# Shaping a nanobody to a PNKP phosphatase domain protein

A site that mixes hydrophobic side chains, charges and backbone polar groups sets a binder competing demands: it must cover the nonpolar surface without burying a polar group that has no partner. The site considered here lies on a polynucleotide kinase (PNKP) phosphatase domain-containing protein, where helices and loops present methionine, leucine, proline and aromatic residues alongside lysines. The binder is a nanobody of 117 residues.

Target sequence: MNVNELPEAELFDMDGTLCDVRGIRHYVTPPMRDFHAFHMASAFCPPHPEVVERVHEARAKGRKAIIVTARMARYRTVTRKWLEGCEIPFDGIWMRANDDLRKDYVVKKEILTRIRLQYRVVKAHDDNPAVIRLWQEEGIETEIVPGWDDQFTGLPLPGSPEDLARKGL

Starting nanobody: QVQLVESGGGLVQSGDSLRLSCTASGRTSAIFIMGWYRQAPGKRRELVADIFVDDSTKYADSVKGRFTISRDNTKDTVYLQMNSLKPEDTAVYYCNARVVASPEQYWGKGTQVTVSS

Structure prediction before any mutation:
Amino acid sequence: MNVNELPEAELFDMDGTLCDVRGIRHYVTPPMRDFHAFHMASAFCPPHPEVVERVHEARAKGRKAIIVTARMARYRTVTRKWLEGCEIPFDGIWMRANDDLRKDYVVKKEILTRIRLQYRVVKAHDDNPAVIRLWQEEGIETEIVPGWDDQFTGLPLPGSPEDLARKGL
Amino acid sequence: QVQLVESGGGLVQSGDSLRLSCTASGRTSAIFIMGWYRQAPGKRRELVADIFVDDSTKYADSVKGRFTISRDNTKDTVYLQMNSLKPEDTAVYYCNARVVASPEQYWGKGTQVTVSS
Repeated sequence: MNVNELPEAELFDMDGTLCDVRGIRHYVTPPMRDFHAFHMASAFCPPHPEVVERVHEARAKGRKAIIVTARMARYRTVTRKWLEGCEIPFDGIWMRANDDLRKDYVVKKEILTRIRLQYRVVKAHDDNPAVIRLWQEEGIETEIVPGWDDQFTGLPLPGSPEDLARKGL
Repeated sequence: QVQLVESGGGLVQSGDSLRLSCTASGRTSAIFIMGWYRQAPGKRRELVADIFVDDSTKYADSVKGRFTISRDNTKDTVYLQMNSLKPEDTAVYYCNARVVASPEQYWGKGTQVTVSS
């Protein structure tokens, strides 16, 4: 099939793109580096509303919205529940294999190769500079979601008991 | 919004078993965690057990090996099986639900568990 005849798709990252993880980055920065705690805590994080709007806009144009995340596949249920509970539509979820410890851009390049068998990828949304470079090198228009360099603020996790108490909820 | 109804509390003797139930209704599709907390007189409410949407579980150290949380997704119901009960387990037990991407927590009215020596 000619690549220009494939359905169009836009790629959307999860952490730092659709899911606002600024309040929980301390889990994965030194000295803690507890990726399991990070991914379970992400269920309480709010969406980035502007990125959610980009999902709806892509689908209104007839494009598929494909989730491409460096989260390990063991977190598929957490990720899917979050997307559904936030009413974010999606046409697929592609994830890192459970034992794959390579850099995010390596994993996502392999995922892109597989996605391109079925879709013409016309745009990507991401916050990770190395992954943004990958998309650009692959000739994909890239929307940069700000916040990658934000520092941990010391605030409790969104939706945690500590957060709710601080907010008077 | 989510409503939670507990049942199964009562008076039992030390060493006995008891099973609590909690049924959720309303916007149950957004529930990410259901769990049990307890509060003894004059003490702070404390976590007993959580069950996550992926069926992973978390327990307070004081109940590990004696209490088991489980779920029946066809009934939106979680259970707390409490074995080898001790007087120290005497408390009001509350069902709790947490929903994705939200600060809201939902609580039941609680059910009394009293363990006599």

All structures and all effects of sequence changes are inferred by computation, and none is measured. Numbering runs sequentially along each chain, without an antibody numbering scheme. Every substitution is in the nanobody, and each trial modifies the current lead, the best design up to that point.

## Trial 1: V53→E and A101→W

In the starting design, V53 of CDR2 rests against target T77 and K81, while A101 of CDR3 makes a backbone-to-backbone hydrogen bond with target A43. The predicted effect of V53→E and A101→W on binding is strongly negative, and the lead is unchanged.

The variant has no reliable bound pose. Tryptophan may crowd a close backbone pairing, or glutamate may suit a packing position poorly despite the nearby lysine.

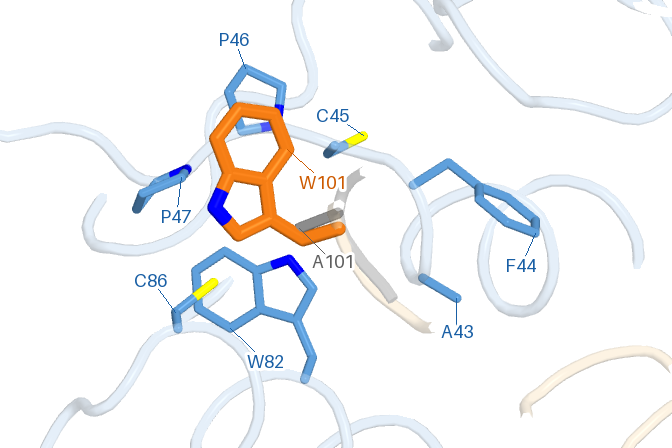
A101→W is shown near target A43, F44, W82 and C86, with the old side chain gray, the new one orange and target residues blue. Throughout, dashed lines are the polar contacts of just the one model drawn; the description keeps to bonds found in a majority of the models.

## Trial 2: F32→G and R98→Q

F32 of CDR1 lies against target A43, F44 and V78, and R98 of CDR3 also leans on target F44. Compared with the current lead, the F32→G, R98→Q variant is predicted to bind worse and is set aside.

Q98 still packs against target F44, but G32 only grazes it. The nanobody shifts, bringing its V53 onto target V78. Removing an aromatic ring from a hydrophobic patch is the likelier cost, although the arginine may also matter.

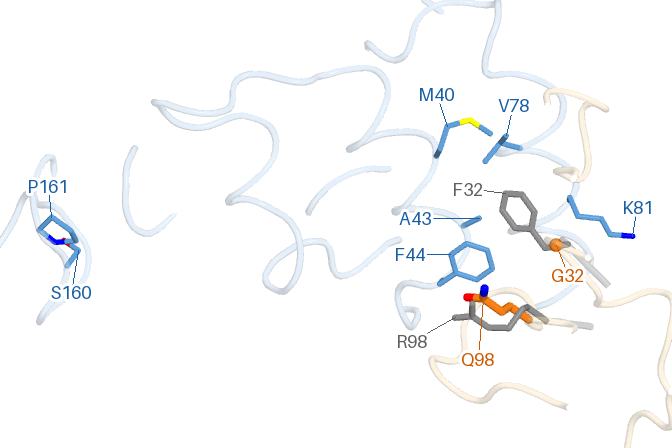
F32→G and R98→Q are shown with target M40, A43, F44 and V78.

## Trial 3: I31→V and P103→E

I31 of CDR1 brushes target K81, and P103 of CDR3 lightly touches target G159, L164 and L169. Modelled in complex with the target, the I31→V, P103→E variant seems no different as a binder, so the lead stands.

V31 keeps the same faint contact. E103 forms a salt bridge with target K167 but also sits near the like charge of target D163, and attraction and repulsion plausibly cancel.

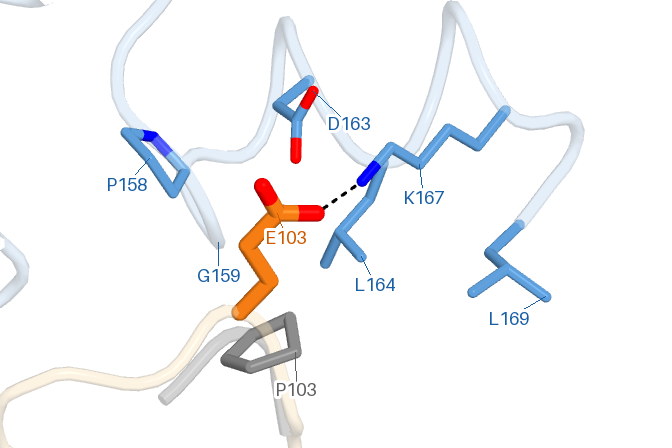
P103→E is shown with target D163, L164, K167 and L169.

## Trial 4: S29→F and I33→S

Both positions lie in CDR1, where S29 hydrogen-bonds through its backbone to target K81 and I33 packs against target F44. Introduced together, S29→F and I33→S are a large predicted setback for binding, and neither is kept.

No dependable pose emerges. A bulky ring at 29 might disturb the loop that presents the hydrogen bond, while serine at 33 gives up nonpolar surface. This trial cannot separate the two explanations.

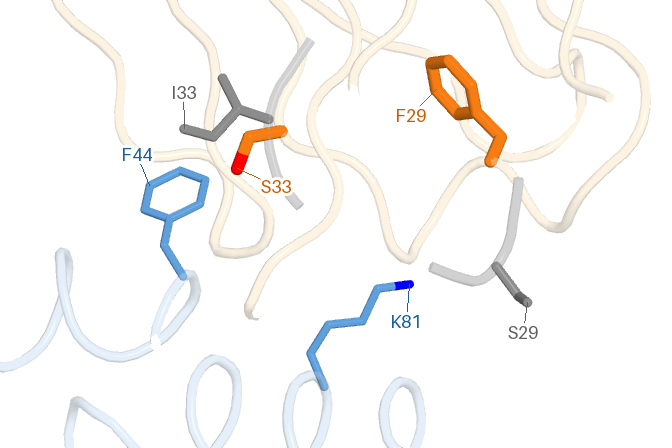
S29→F and I33→S are shown near target F44 and K81, with the variant laid onto the earlier design's pose.

## Trial 5: S29→Q, V99→I and P103→L

S29 supplies the backbone bond to target K81. In CDR3, V99 skims target F44, and P103 sits loosely by target G159, L164 and L169. The computed effect of S29→Q, V99→I and P103→L on binding is positive, and all three enter the new lead.

Q29 preserves the backbone bond, and I99 remains marginal. The visible change is L103, which packs against target L157 and P158. Leucine suits this nonpolar loop and is a plausible source of the gain, though it is not tested alone.

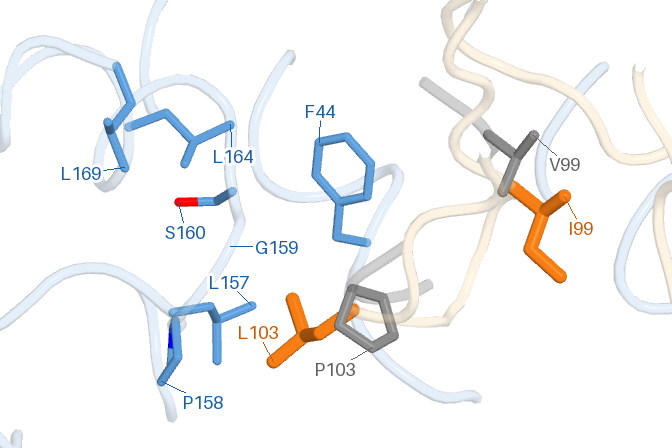
P103→L and V99→I are shown with target F44, L157, P158 and L164.

## Trial 6: I33→S and F52→V

I33 rests on target F44, and F52 of CDR2 on target M40. Set against the current lead, the I33→S, F52→V variant is predicted to bind better, and it takes over as lead.

S33 makes no lasting contact and V52 only just reaches target M40, but nanobody D54 now packs against target T77. Smaller side chains may let CDR2 settle differently, although the contacts do not fully explain the gain. Since serine is acceptable at 33 here, suspicion for trial 4 moves toward F29.

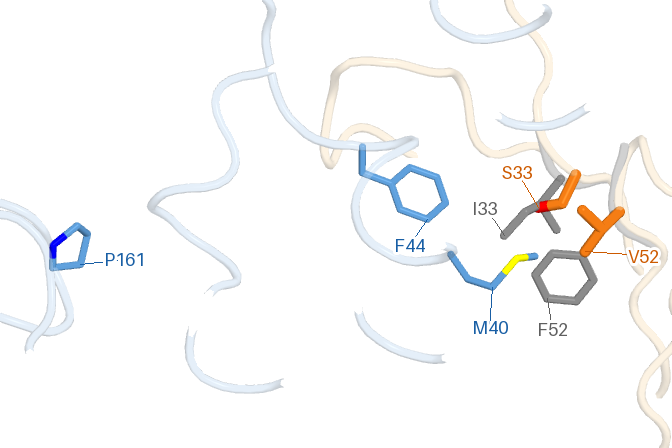
F52→V and I33→S are shown with target M40, F44 and P161.

## Trial 7: Q29→F and A101→G

Both nanobody residues bond through their backbones, Q29 to target K81 and A101 to target A43. In the modelled complex, the Q29→F, A101→G variant appears a much weaker binder and is discarded.

As in the earlier trial with F29, no pose can be assigned with confidence. The ring is the common factor, but glycine could also contribute by loosening CDR3.

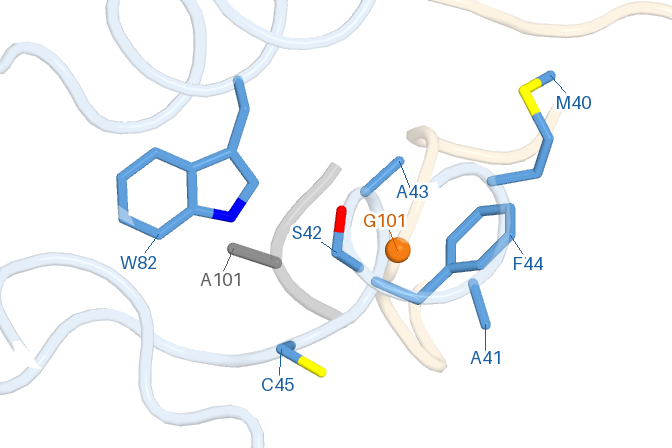
A101→G is shown near target A43, F44 and W82, with the variant laid onto the earlier design's pose.

## Trial 8: R27→M and I99→V

R27 of CDR1 hydrogen-bonds to the backbone of target G85, and I99 grazes target F44. In this binder, R27→M with I99→V is predicted to be a severe setback, leaving the lead as it is.

M27 finds no stable partner, and V99 lightly touches target A43 and F44. Nanobody V52 gains packing on target M40, but Q29 loses its bond to target K81 and V53 leaves target T77. Valine at 99 merely restores the starting residue, so the likelier cause is methionine, whose side chain cannot donate arginine's hydrogen bond.

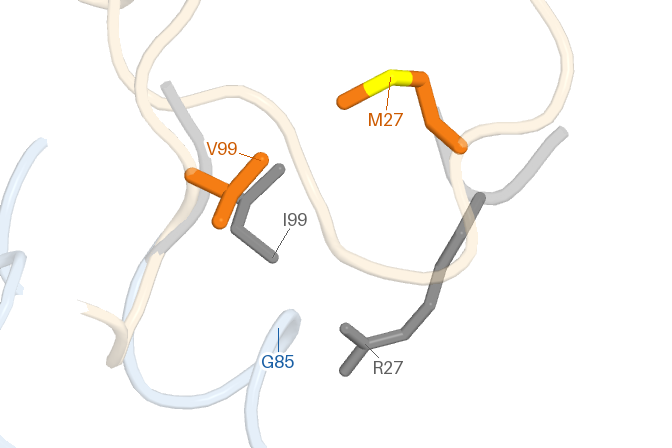
R27→M and I99→V are shown with target G85.

## Trial 9: R27→K and A101→G

R27 and A101 bond to the target backbone at G85 and A43, respectively. The expected effect of R27→K and A101→G on binding is neutral, and the lead is retained.

K27 forms a salt bridge with target E87, which may compensate for arginine's bond. G101 keeps the pairing with target A43, which needs no side chain. This tolerance of glycine strengthens the case against F29 in trial 7.

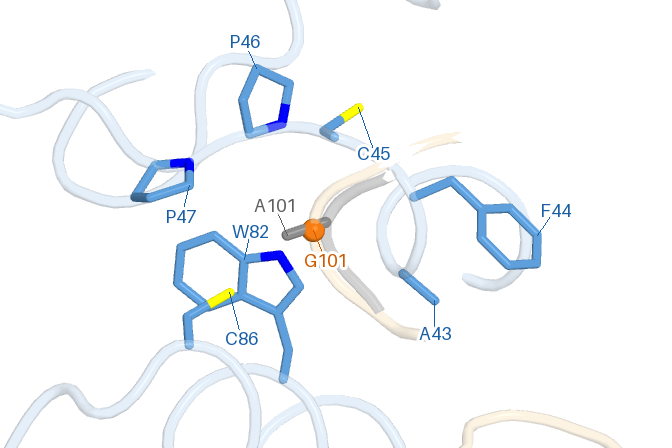
A101→G is shown with target A43, F44, W82 and C86.

## Trial 10: R27→Q and A101→Y

The same nanobody residues, bonded to target G85 and A43, now become a neutral amide and an aromatic. Relative to the current lead, the R27→Q, A101→Y variant is predicted to bind far worse and is not adopted.

Q27 has no persistent contact. Y101 retains its backbone bond and packs against target G85 and C86, and nanobody V52 gains packing on target M40. However, the backbone bond between nanobody S102 and target F44 disappears. Tyrosine may push CDR3 out of place, the lost charge at 27 may matter, or both.

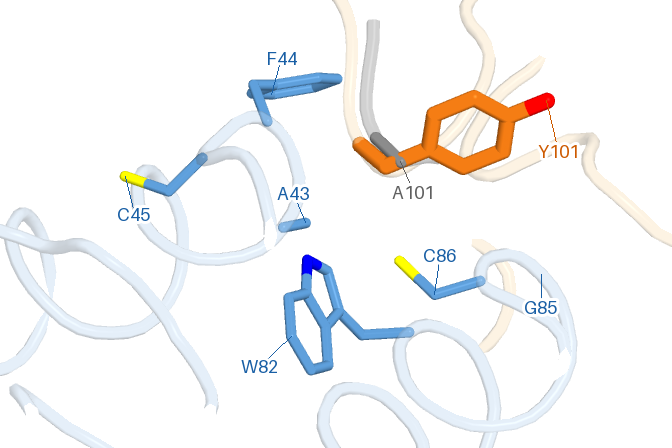
A101→Y is shown near target A43, F44, G85 and C86, with the old binder laid onto the new pose.

## Trial 11: V100→I and Q105→S

In CDR3, V100 packs against target K81, W82 and G85, whereas Q105 has no steady contact in the current lead. Modelled with the target, the V100→I, Q105→S variant is seemingly a stronger binder and becomes the lead.

I100 meets the same residues with an extra carbon, and S105 brushes target P158. Nanobody V53 loses target T77, but framework residue Y37 now packs against target G159 and L164 and hydrogen-bonds to the G159 backbone. Isoleucine may fill its niche better, or the shorter serine may let the framework approach.

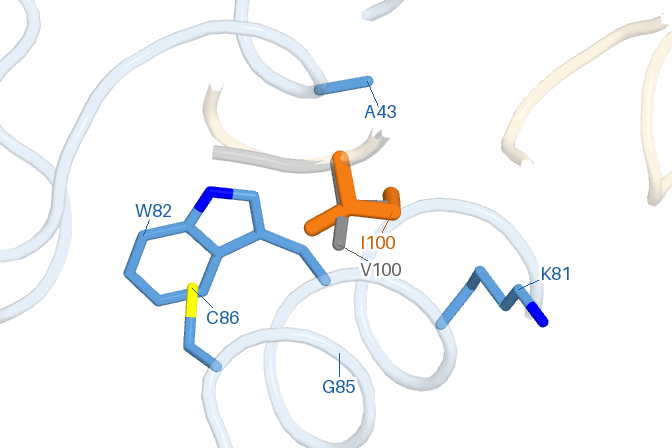
V100→I is shown near target K81, W82 and G85, with the old binder laid onto the new pose.

## Trial 12: I31→K and F32→H

I31 skims target K81, while F32 now lies against target M40, A43, F44 and V78. Introduced into the lead, I31→K and F32→H are a major predicted setback and are dropped.

The variant yields no trustworthy pose. Histidine keeps a ring but brings polar nitrogens into a hydrophobic patch, and lysine places a positive charge near target K81. Either could be responsible.

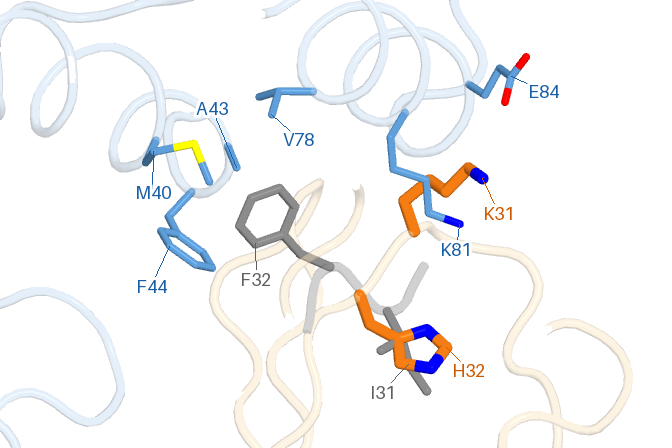
I31→K and F32→H are shown near target M40, F44, V78 and K81, with the variant laid onto the earlier design's pose.

## Trial 13: R98→N and I99→L

R98 packs against target F44 and P158 and hydrogen-bonds to the P158 backbone, while I99 lightly touches target A43 and F44. The predicted effect of R98→N and I99→L on binding is negative, so the lead remains.

N98 keeps the packing but loses the hydrogen bond, and L99 only grazes target F44. Nanobody L103 gains packing on target P158, evidently without offsetting the loss. Asparagine is probably too short to replace arginine, though leucine may share the cost.

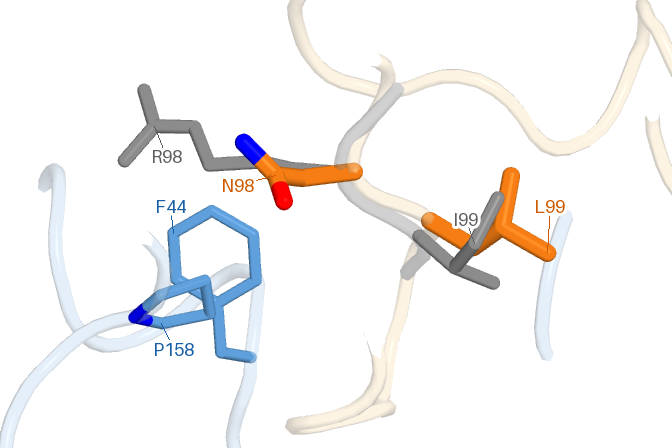
R98→N and I99→L are shown with target F44 and P158.

## Trial 14: I31→L, S102→G and L103→D

I31 brushes target K81. In CDR3, S102 pairs backbone to backbone with target F44, and L103 now rests on target L155. The I31→L, S102→G, L103→D variant is predicted to bind much worse than the current lead and is set aside.

L31 has no stable contact, and G102 loses the backbone pairing. D103 exchanges hydrophobic packing for a backbone hydrogen bond to target K167, and framework R45 leaves target L169. Because an acid at 103 is tolerated in trial 3, charge alone is an unlikely explanation. A looser CDR3 combined with the loss of leucine's packing is more plausible.

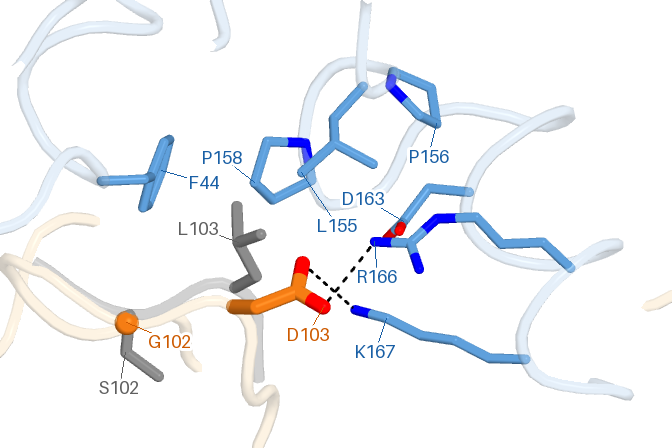
S102→G and L103→D are shown with target F44, L155, D163 and K167.

## Trial 15: I31→K and S102→D

I31 lies at the edge of target K81, and S102 holds the backbone bond to target F44. In the modelled complex, the I31→K, S102→D variant seems a far weaker binder and does not replace the lead.

The nanobody adopts a different pose, with K31 grazing target F44 and D102 grazing target K81. Either new charge could disfavor the original arrangement. Both K31 variants fare badly, as do both replacements of S102, but none of these substitutions is isolated.

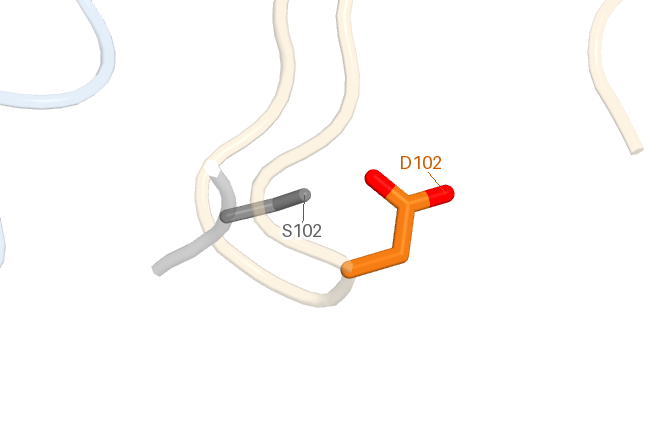
S102→D is shown with the old binder laid onto the new pose, and no target residue is close enough to be drawn.

## The resulting design

The best design overall is the lead from trial 11, carrying S29→Q, I33→S, F52→V, V99→I, V100→I, P103→L and Q105→S. It is predicted to bind far better than the starting nanobody, and its interface is modelled with confidence.

Final nanobody: QVQLVESGGGLVQSGDSLRLSCTASGRTQAIFSMGWYRQAPGKRRELVADIVVDDSTKYADSVKGRFTISRDNTKDTVYLQMNSLKPEDTAVYYCNARIIASLESYWGKGTQVTVSS

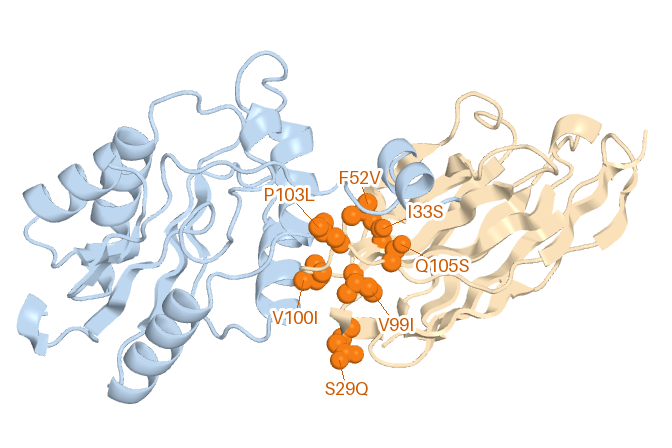
The whole final complex is shown with the target pale blue, the binder pale orange and the side chains that differ from the start as orange spheres.

## What this target asks of a binder

The predictions favor nonpolar packing around a few backbone hydrogen bonds. Nanobody F32 covers target M40, A43, F44 and V78, and branched aliphatic residues suit position 100, against target K81, W82 and G85, and position 103, against the loop containing target L155. In CDR2, V52, V53 and D54 meet target M40, K81 and T77, respectively, and large side chains appear unnecessary at 33 and 52. Framework Y37, R45 and W107 extend the interface over target G159, L164 and L169.

Among the polar contacts, the predictions favor small residues at nanobody 101 and 102, with alanine and serine pairing with the backbone of target A43 and F44. Serine or glutamine at 29 preserves the bond to target K81, and arginine at 98 reaches the backbone of target P158. Arginine or lysine appears preferable at 27, although that position is not among the final design's main contacts.

The predictions disfavor aromatics at nanobody 29 and 101, uncharged replacements at 27, lysine at 31, glycine or histidine at 32, shorter amides at 98, and glycine or aspartate at 102. Because the substitutions are tested in groups, each preference is an inference, best supported where the same pattern recurs with different partners.